Editing a Minibinder Against the Toxin HicA

We started from a helical minibinder of 93 residues, set against the toxin HicA from Bacillota. Its third and fourth helices covered the target's strands and an adjoining helix, while its first helix reached a loop. All the structures and binding outcomes here were computed, and none was measured.

Target sequence: MGRDEKLYEKIKNNPKSVTFEEIDRLLVNVAGFTKRNGSRASHFFYKHEKLKDINGFVNIPYAKPIKSIYIKKAIKAFEEVMGL

Starting binder: SGYEAIVREFLAKFTGSVEESIKDIDSLVRVLRARGFSPEESISAVQIYFNIVIFKKESMGISKKELDKLYVHYDRVMETLEKEAEAAEAASQ

The two are predicted to dock like this:
Amino acid sequence: MGRDEKLYEKIKNNPKSVTFEEIDRLLVNVAGFTKRNGSRASHFFYKHEKLKDINGFVNIPYAKPIKSIYIKKAIKAFEEVMGL
Amino acid sequence: SGYEAIVREFLAKFTGSVEESIKDIDSLVRVLRARGFSPEESISAVQIYFNIVIFKKESMGISKKELDKLYVHYDRVMETLEKEAEAAEAASQ
Repeated sequence: MGRDEKLYEKIKNNPKSVTFEEIDRLLVNVAGFTKRNGSRASHFFYKHEKLKDINGFVNIPYAKPIKSIYIKKAIKAFEEVMGL
Repeated sequence: SGYEAIVREFLAKFTGSVEESIKDIDSLVRVLRARGFSPEESISAVQIYFNIVIFKKESMGISKKELDKLYVHYDRVMETLEKEAEAAEAASQ
């Protein structure tokens, strides 16, 4: 199992224990989302050219760990982009 | 037109009318509650709305001070919805 697949499985199976660096790496480096910071550094906005509808807005409020409700939403968007 | 399509899709899904006028986050939350959306669904709707508003206001040159006020209000609403979503999840066990 490659590093990207291990990261995805870790996050999917443990959504309450995800750091910002982990979900950011999954979205940006693995799936190719474009990150756009909000003016307050505690909010991160992600978009992907494959997701052109309202479901393509992925917002992650920074926390340690990231609240699982946002991880679960981000994973659904990741899976749609990746065809999973 | 891409922006307009996104706004129409959002309004159709969350308000039931592509002609609905949503003036602010508080008005949106009232509509969501009246239509019976869960706290989790409401979080999604408010996030989408905020993206739409921020994108438009940034293109119009919003000041940092005005943008900070929008974030403060957004954070307060999201905190409330997050607590409701957590309470609803706990109650379903």

At the center, binder Gln47 and Asn51 hydrogen-bonded to target Asn59, and Asn51 rested against the target's Phe45 and Phe57. To one side, binder Ile6 and Glu9 met target Ile54. Along the fourth helix, binder Asp75 hydrogen-bonded to target His43, and binder Glu82 to target Tyr70. Each round edited the best binder so far, which we'll call the reference.

In round one, Glu89 to Gln was predicted to be unfavorable for binding. This fourth-helix glutamate had grazed target Lys72, whereas glutamine found no steady partner. Removing the charge may have cost a weak attraction.

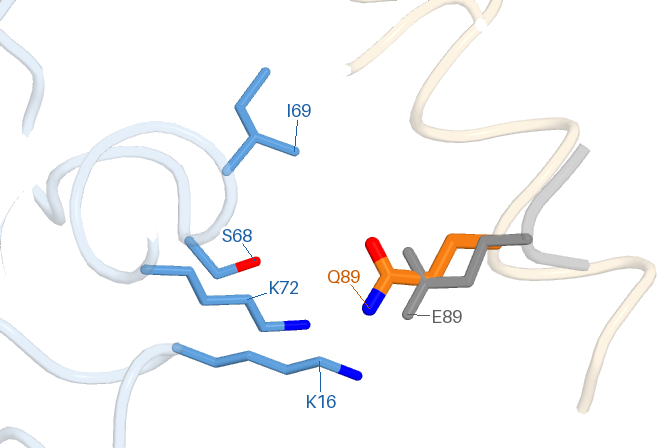
Glu89 to Gln, with the old side chain gray, the new one orange, and target residues including Lys16 and Lys72 blue. Throughout, dashed lines are the polar contacts of just the one model drawn; the description keeps to bonds found in a majority of the models.

Round two changed Asp68 to Thr, and the modelled grip loosened. The fourth-helix aspartate had brushed target Ser39 and Arg40. Threonine brushed only the arginine, and had no negative charge to offer it.

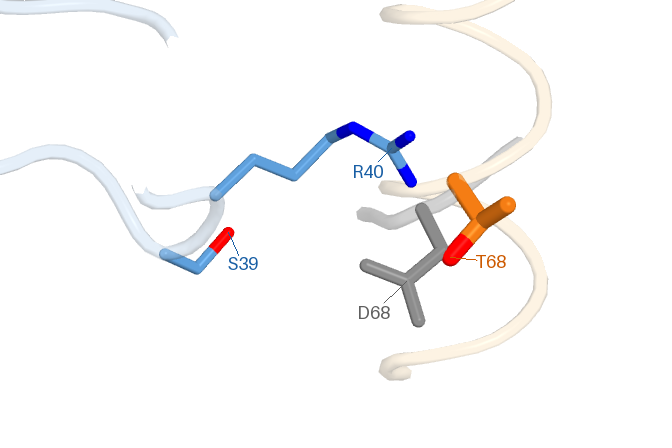
Asp68 to Thr, beside target Ser39 and Arg40.

In round three, incorporating Glu9 to Val and Glu82 to Thr reduced predicted affinity. Valine removed a close approach to the like-charged target Asp53, but lost a hydrogen bond to target Ile54's backbone. Threonine traded target Lys67 and Tyr70 for Ile69. Either edit could have been responsible.

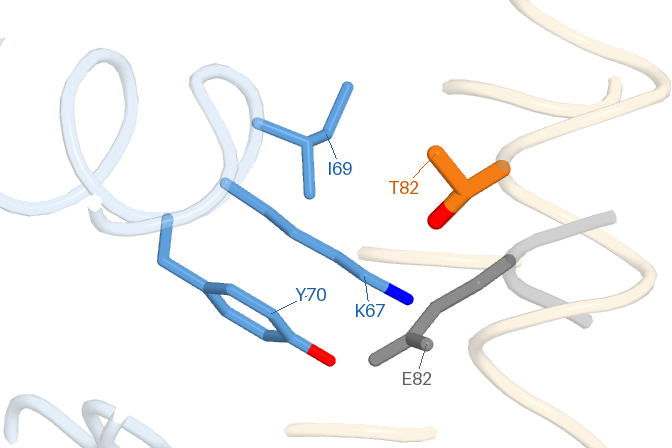
Glu82 to Thr, with target Lys67, Ile69 and Tyr70.

Round four's binder, carrying Asn51 to Arg and Val53 to Thr, was computed to bind far less favorably than the reference. On the third helix, arginine still met both target phenylalanines but lost the hydrogen bond to target Asn59. Binder position 53 had no steady contact either way, which pointed toward the arginine without isolating it.

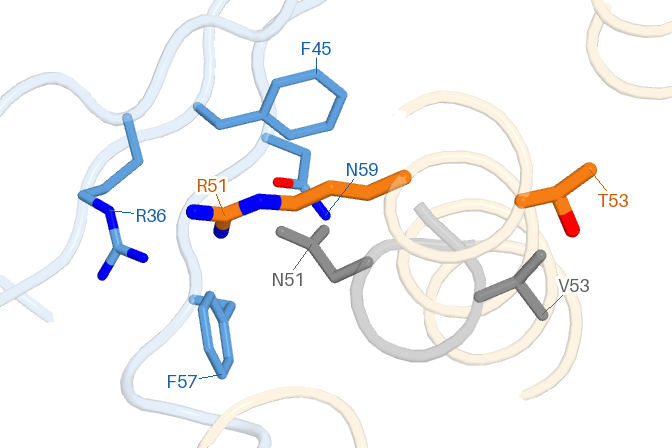
Asn51 to Arg and Val53 to Thr, with target Phe45, Phe57 and Asn59.

In round five, Gln47 to Val with Asn51 to Met was unfavorable for predicted binding. Both replacements touched the target, but neither hydrogen-bonded to its Asn59. Nonpolar contact was apparently a poor substitute along this strand.

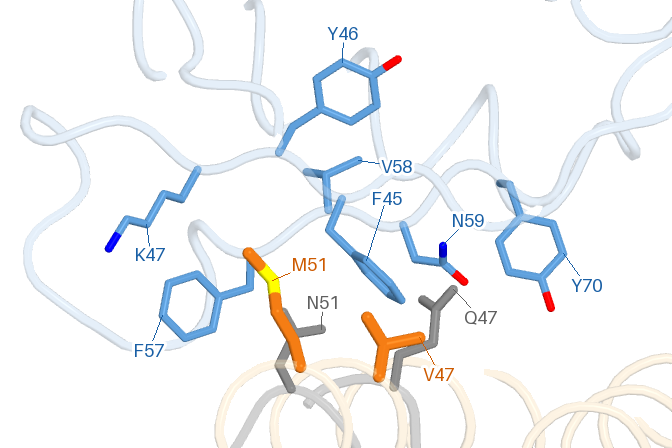
Gln47 to Val and Asn51 to Met, near target Phe45, Phe57, Asn59 and Tyr70.

Round six introduced Asp75 to Gln and Glu82 to Gln, greatly loosening the computed grip. The hydrogen bonds to target His43 and Tyr70 disappeared, and the binder shifted. Neutral amides may have been weaker acceptors than the acids they replaced.

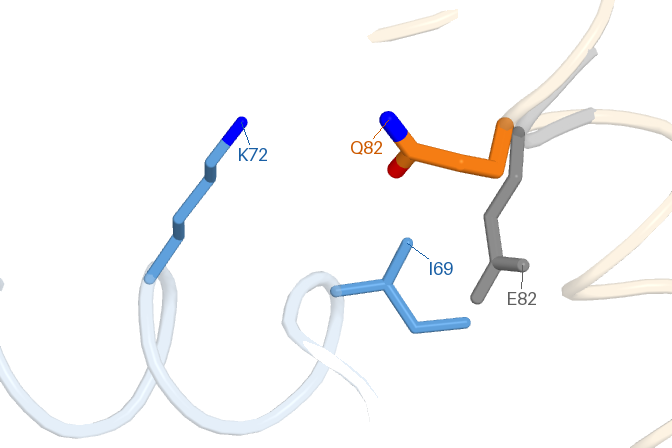
Glu82 to Gln, with the old binder overlaid on the new pose, near target Ile69 and Lys72.

In round seven, Phe10 to Lys sharply reduced expected affinity. The first-helix phenylalanine had scarcely reached target Ile54, yet the edited binder could not be placed reliably on the target. Perhaps the ring supported the binder's own fold, where a charge would be disruptive.

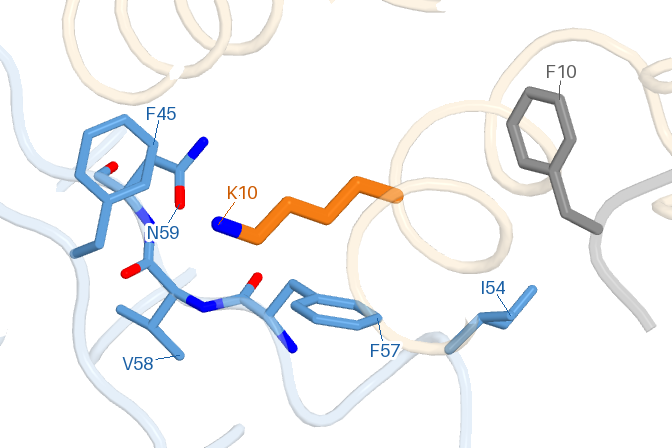
Phe10 to Lys, overlaid on the earlier pose, with target Ile54 and Phe57.

Round eight's binder, with Ile6 to Leu and Phe55 to Trp, was predicted to bind less favorably than the reference. Leucine kept the same target partners, and tryptophan, on the third helix, only skimmed target Arg36, as before. Elsewhere, binder Ser44 lost its hydrogen bond to target Lys73, but other contacts formed, leaving the cause unclear.

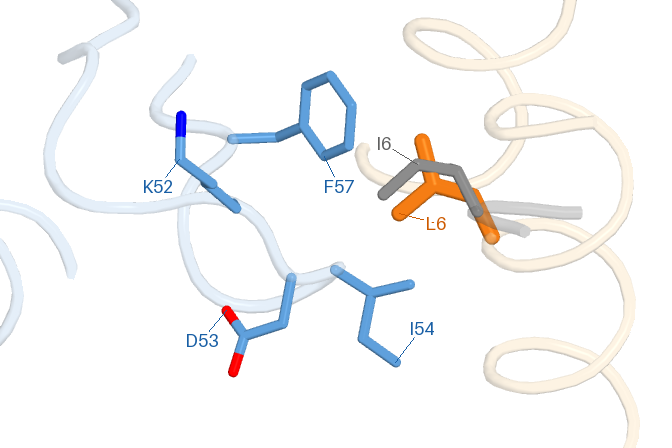
Ile6 to Leu, beside target Asp53, Ile54 and Phe57.

In round nine, Ile22 to Met was favorable for predicted binding, and this binder became the reference. Neither side chain, on the second helix, held any steady contact with the target. Yet the first helix engaged differently: binder Ile6 let go, Glu4 and Arg8 settled against target Ile54, and Glu4 hydrogen-bonded to target Asn55. Methionine may have acted indirectly, by adjusting how the helices fitted together.

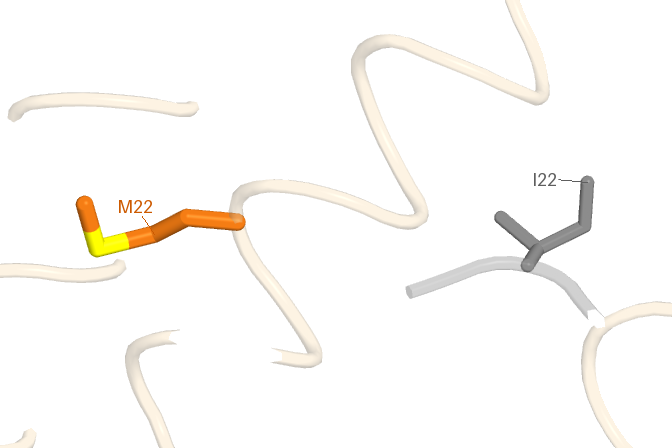
Ile22 to Met, with the old binder overlaid on the new pose and no target residue near enough to draw.

Round ten altered the binder with Arg8 to Tyr and Glu89 to Pro, and its modelled grip became much looser. Tyrosine still lay against target Ile54. Proline removed a salt bridge that Glu89 had by now formed with target Lys16, and may also have distorted the helix end.

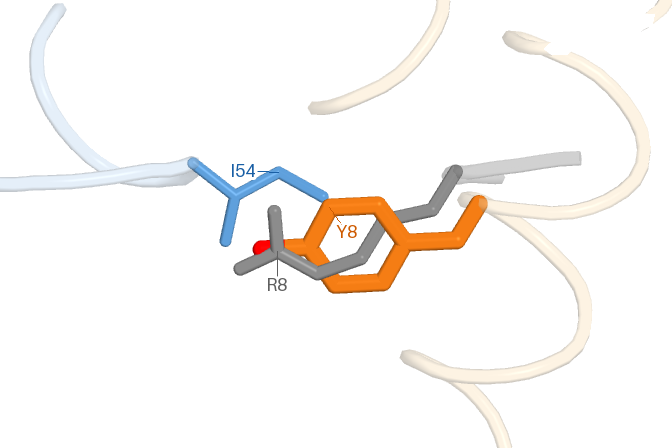
Arg8 to Tyr, beside target Ile54.

In round eleven, Arg8 to Tyr alone greatly reduced predicted affinity, so a large loss did not require the proline. Contact with target Ile54 persisted, but binder Glu40, Ile43 and Tyr74 slipped off target Ile69, Tyr70 and His43, respectively. The rigid ring perhaps changed how the whole binder sat.

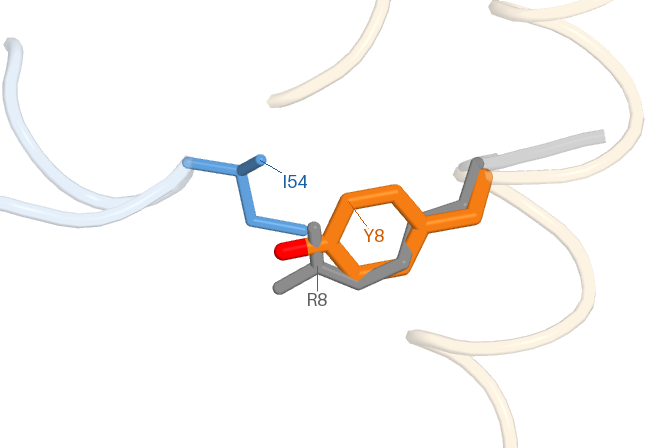
The single edit Arg8 to Tyr, with target Ile54.

Round twelve's binder, carrying Arg8 to Val and Gln47 to Ser, was computed to bind far less favorably. Valine hardly reached target Ile54, while serine lost the hydrogen bond to target Asn59's backbone and the contact with target Tyr70. Both side chains may simply have been too short.

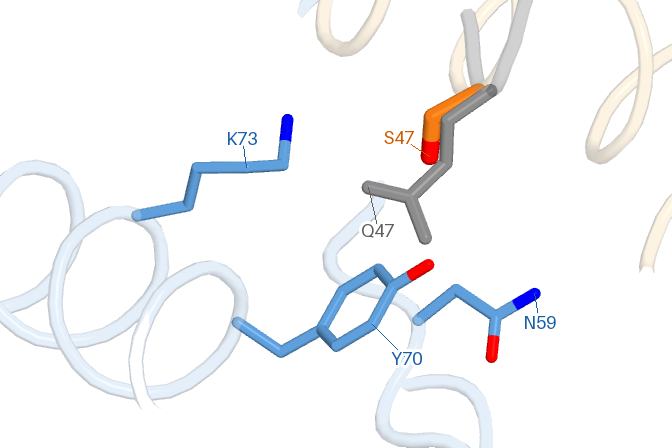
Gln47 to Ser, with target Asn59, Tyr70 and Lys73.

In round thirteen, Gln47 to His with Asp75 to Ala was strongly unfavorable for predicted binding. Histidine preserved the bond to target Asn59's backbone, but exchanged target Tyr70 for Val58 and Lys73. Alanine gave up the hydrogen bond to target His43. Keeping the backbone bond was evidently not enough, though we couldn't separate the two edits.

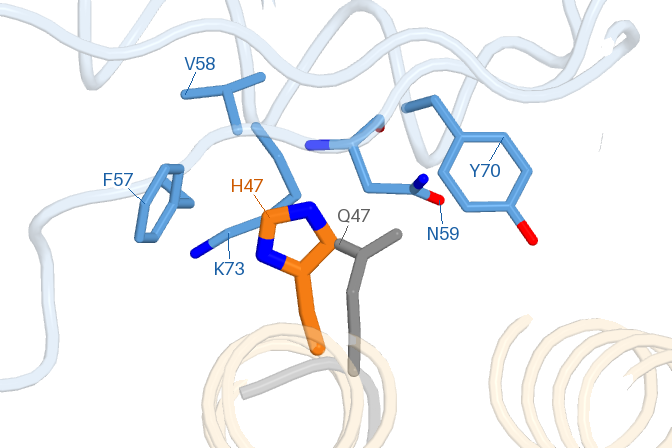
Gln47 to His, near target Val58, Asn59, Tyr70 and Lys73.

Round fourteen changed Phe55 to Leu, leaving the modelled grip about as it was and the reference in place. The ring had by now nestled against the target's loop from Arg36 to Gly38, and its Phe45 and Phe57. Leucine retained the arginine and both phenylalanines, suggesting that a smaller hydrophobic side chain could serve.

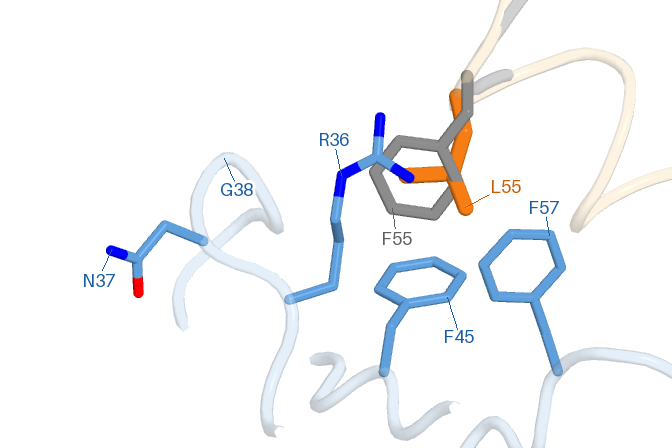
Phe55 to Leu, with target Arg36, Asn37, Gly38, Phe45 and Phe57.

In round fifteen, incorporating Ile43 to Val and Glu89 to Met did not appreciably alter expected affinity, and neither was kept. Valine, on the third helix, still covered target Ile69 and Tyr70. Methionine surrendered the salt bridge with target Lys16, so that pairing seemed dispensable, at least in this combination.

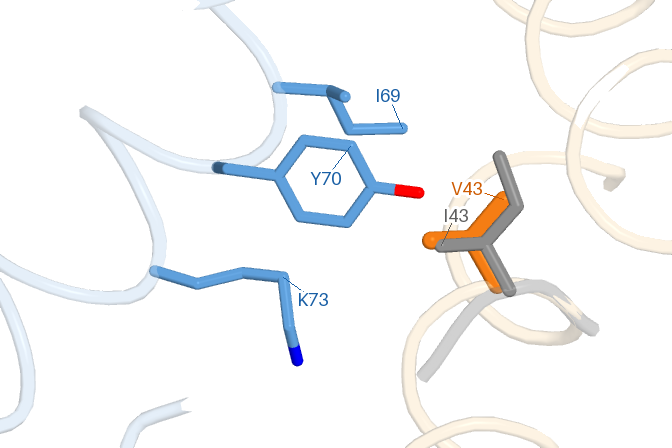
Ile43 to Val, beside target Ile69, Tyr70 and Lys73.

Round sixteen's binder, with Lys57 to Leu and Val72 to Asp, was computed to bind more favorably, and both edits joined Met22 in the reference. On the fourth helix, valine had only grazed target Arg40, whereas aspartate formed a salt bridge with it. That was the likelier explanation, since binder position 57 had no steady target contact either way, but leucine could have helped indirectly.

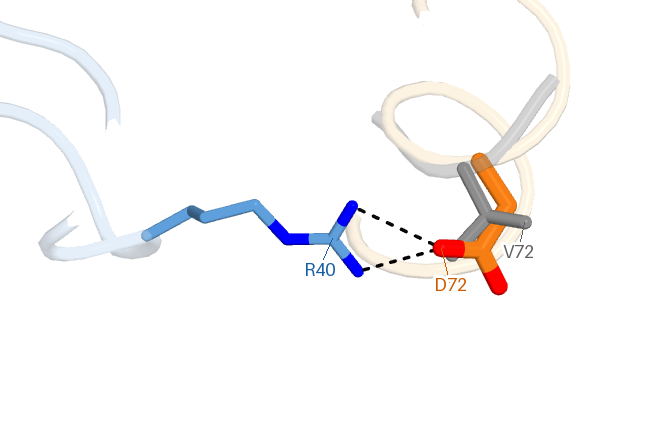
Val72 to Asp, beside target Arg40.

In round seventeen, Arg8 to Tyr, made on this new reference, was unfavorable for predicted binding. The arginine here both lay against target Ile54 and formed a salt bridge with target Asp53. Uncharged tyrosine kept only the first contact, and binder Ile43 and Tyr74 again lost contacts farther away, hinting at a wider disturbance.

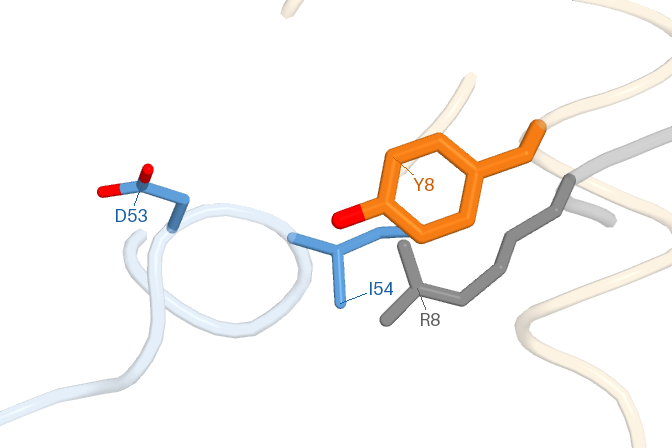
Arg8 to Tyr, with target Asp53 and Ile54.

Round eighteen introduced Tyr71 to Asp and Glu82 to Asp, and the computed grip loosened greatly. Binder Asp71 hydrogen-bonded to target His43 but lacked the ring's contact with target Arg40. The shorter acid at 82 left target Lys67 and Tyr70 for Ile69 and Lys72, and the binder shifted. The new polar contacts apparently could not repay the lost fit.

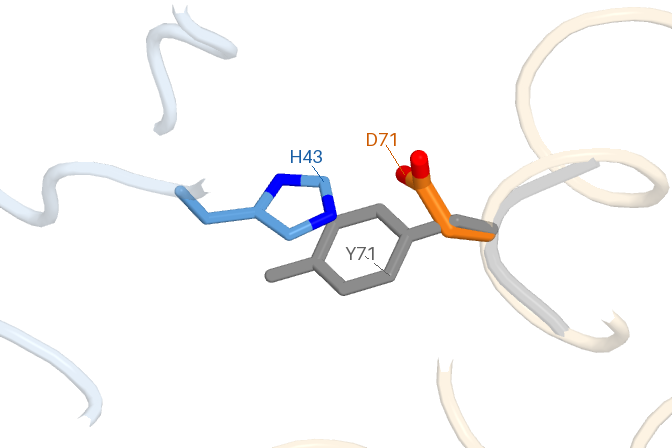
Tyr71 to Asp, with the old binder overlaid on the new pose, beside target His43.

The best design overall came from round sixteen. It carried Ile22 to Met, Lys57 to Leu and Val72 to Asp, had a confidently modelled interface, and was predicted to bind far better than the start.

Final binder: SGYEAIVREFLAKFTGSVEESMKDIDSLVRVLRARGFSPEESISAVQIYFNIVIFKLESMGISKKELDKLYDHYDRVMETLEKEAEAAEAASQ

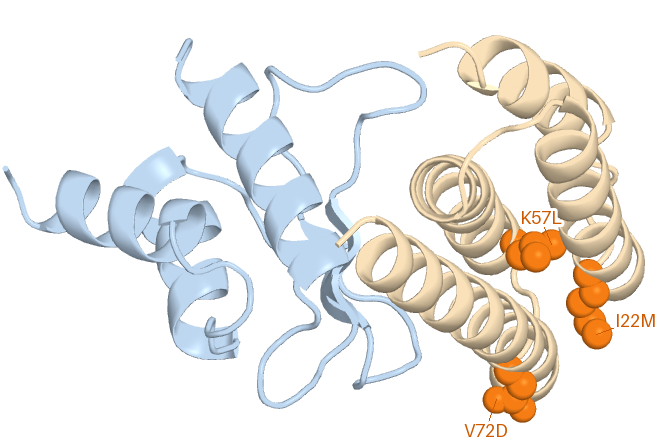
The final complex, with the target pale blue, the binder pale orange, and the side chains changed from the start as orange spheres.

So what does HicA want from a binder? At the center, the predictions favor amides, binder Gln47 and Asn51, hydrogen-bonding to target Asn59. Around them they favor hydrophobic cover: phenylalanine or leucine at binder position 55 over target Phe45 and Phe57, and isoleucine, or possibly valine, at 43 against target Ile69 and Tyr70. Along the fourth helix they favor acids at 68, 72 and 75 around target Arg40, Tyr71 against target Arg40 and His43, and a glutamate at 82 reaching target Lys67 and Tyr70. They also favor binder Arg8 beside target Asp53 and Ile54, and Met22 away from the interface.

The predictions argue against tyrosine at binder position 8 and lysine at 10. Less certainly, since those edits came in pairs, they also discourage replacing the central amides or Tyr71, neutralizing Asp75, and shortening or neutralizing Glu82.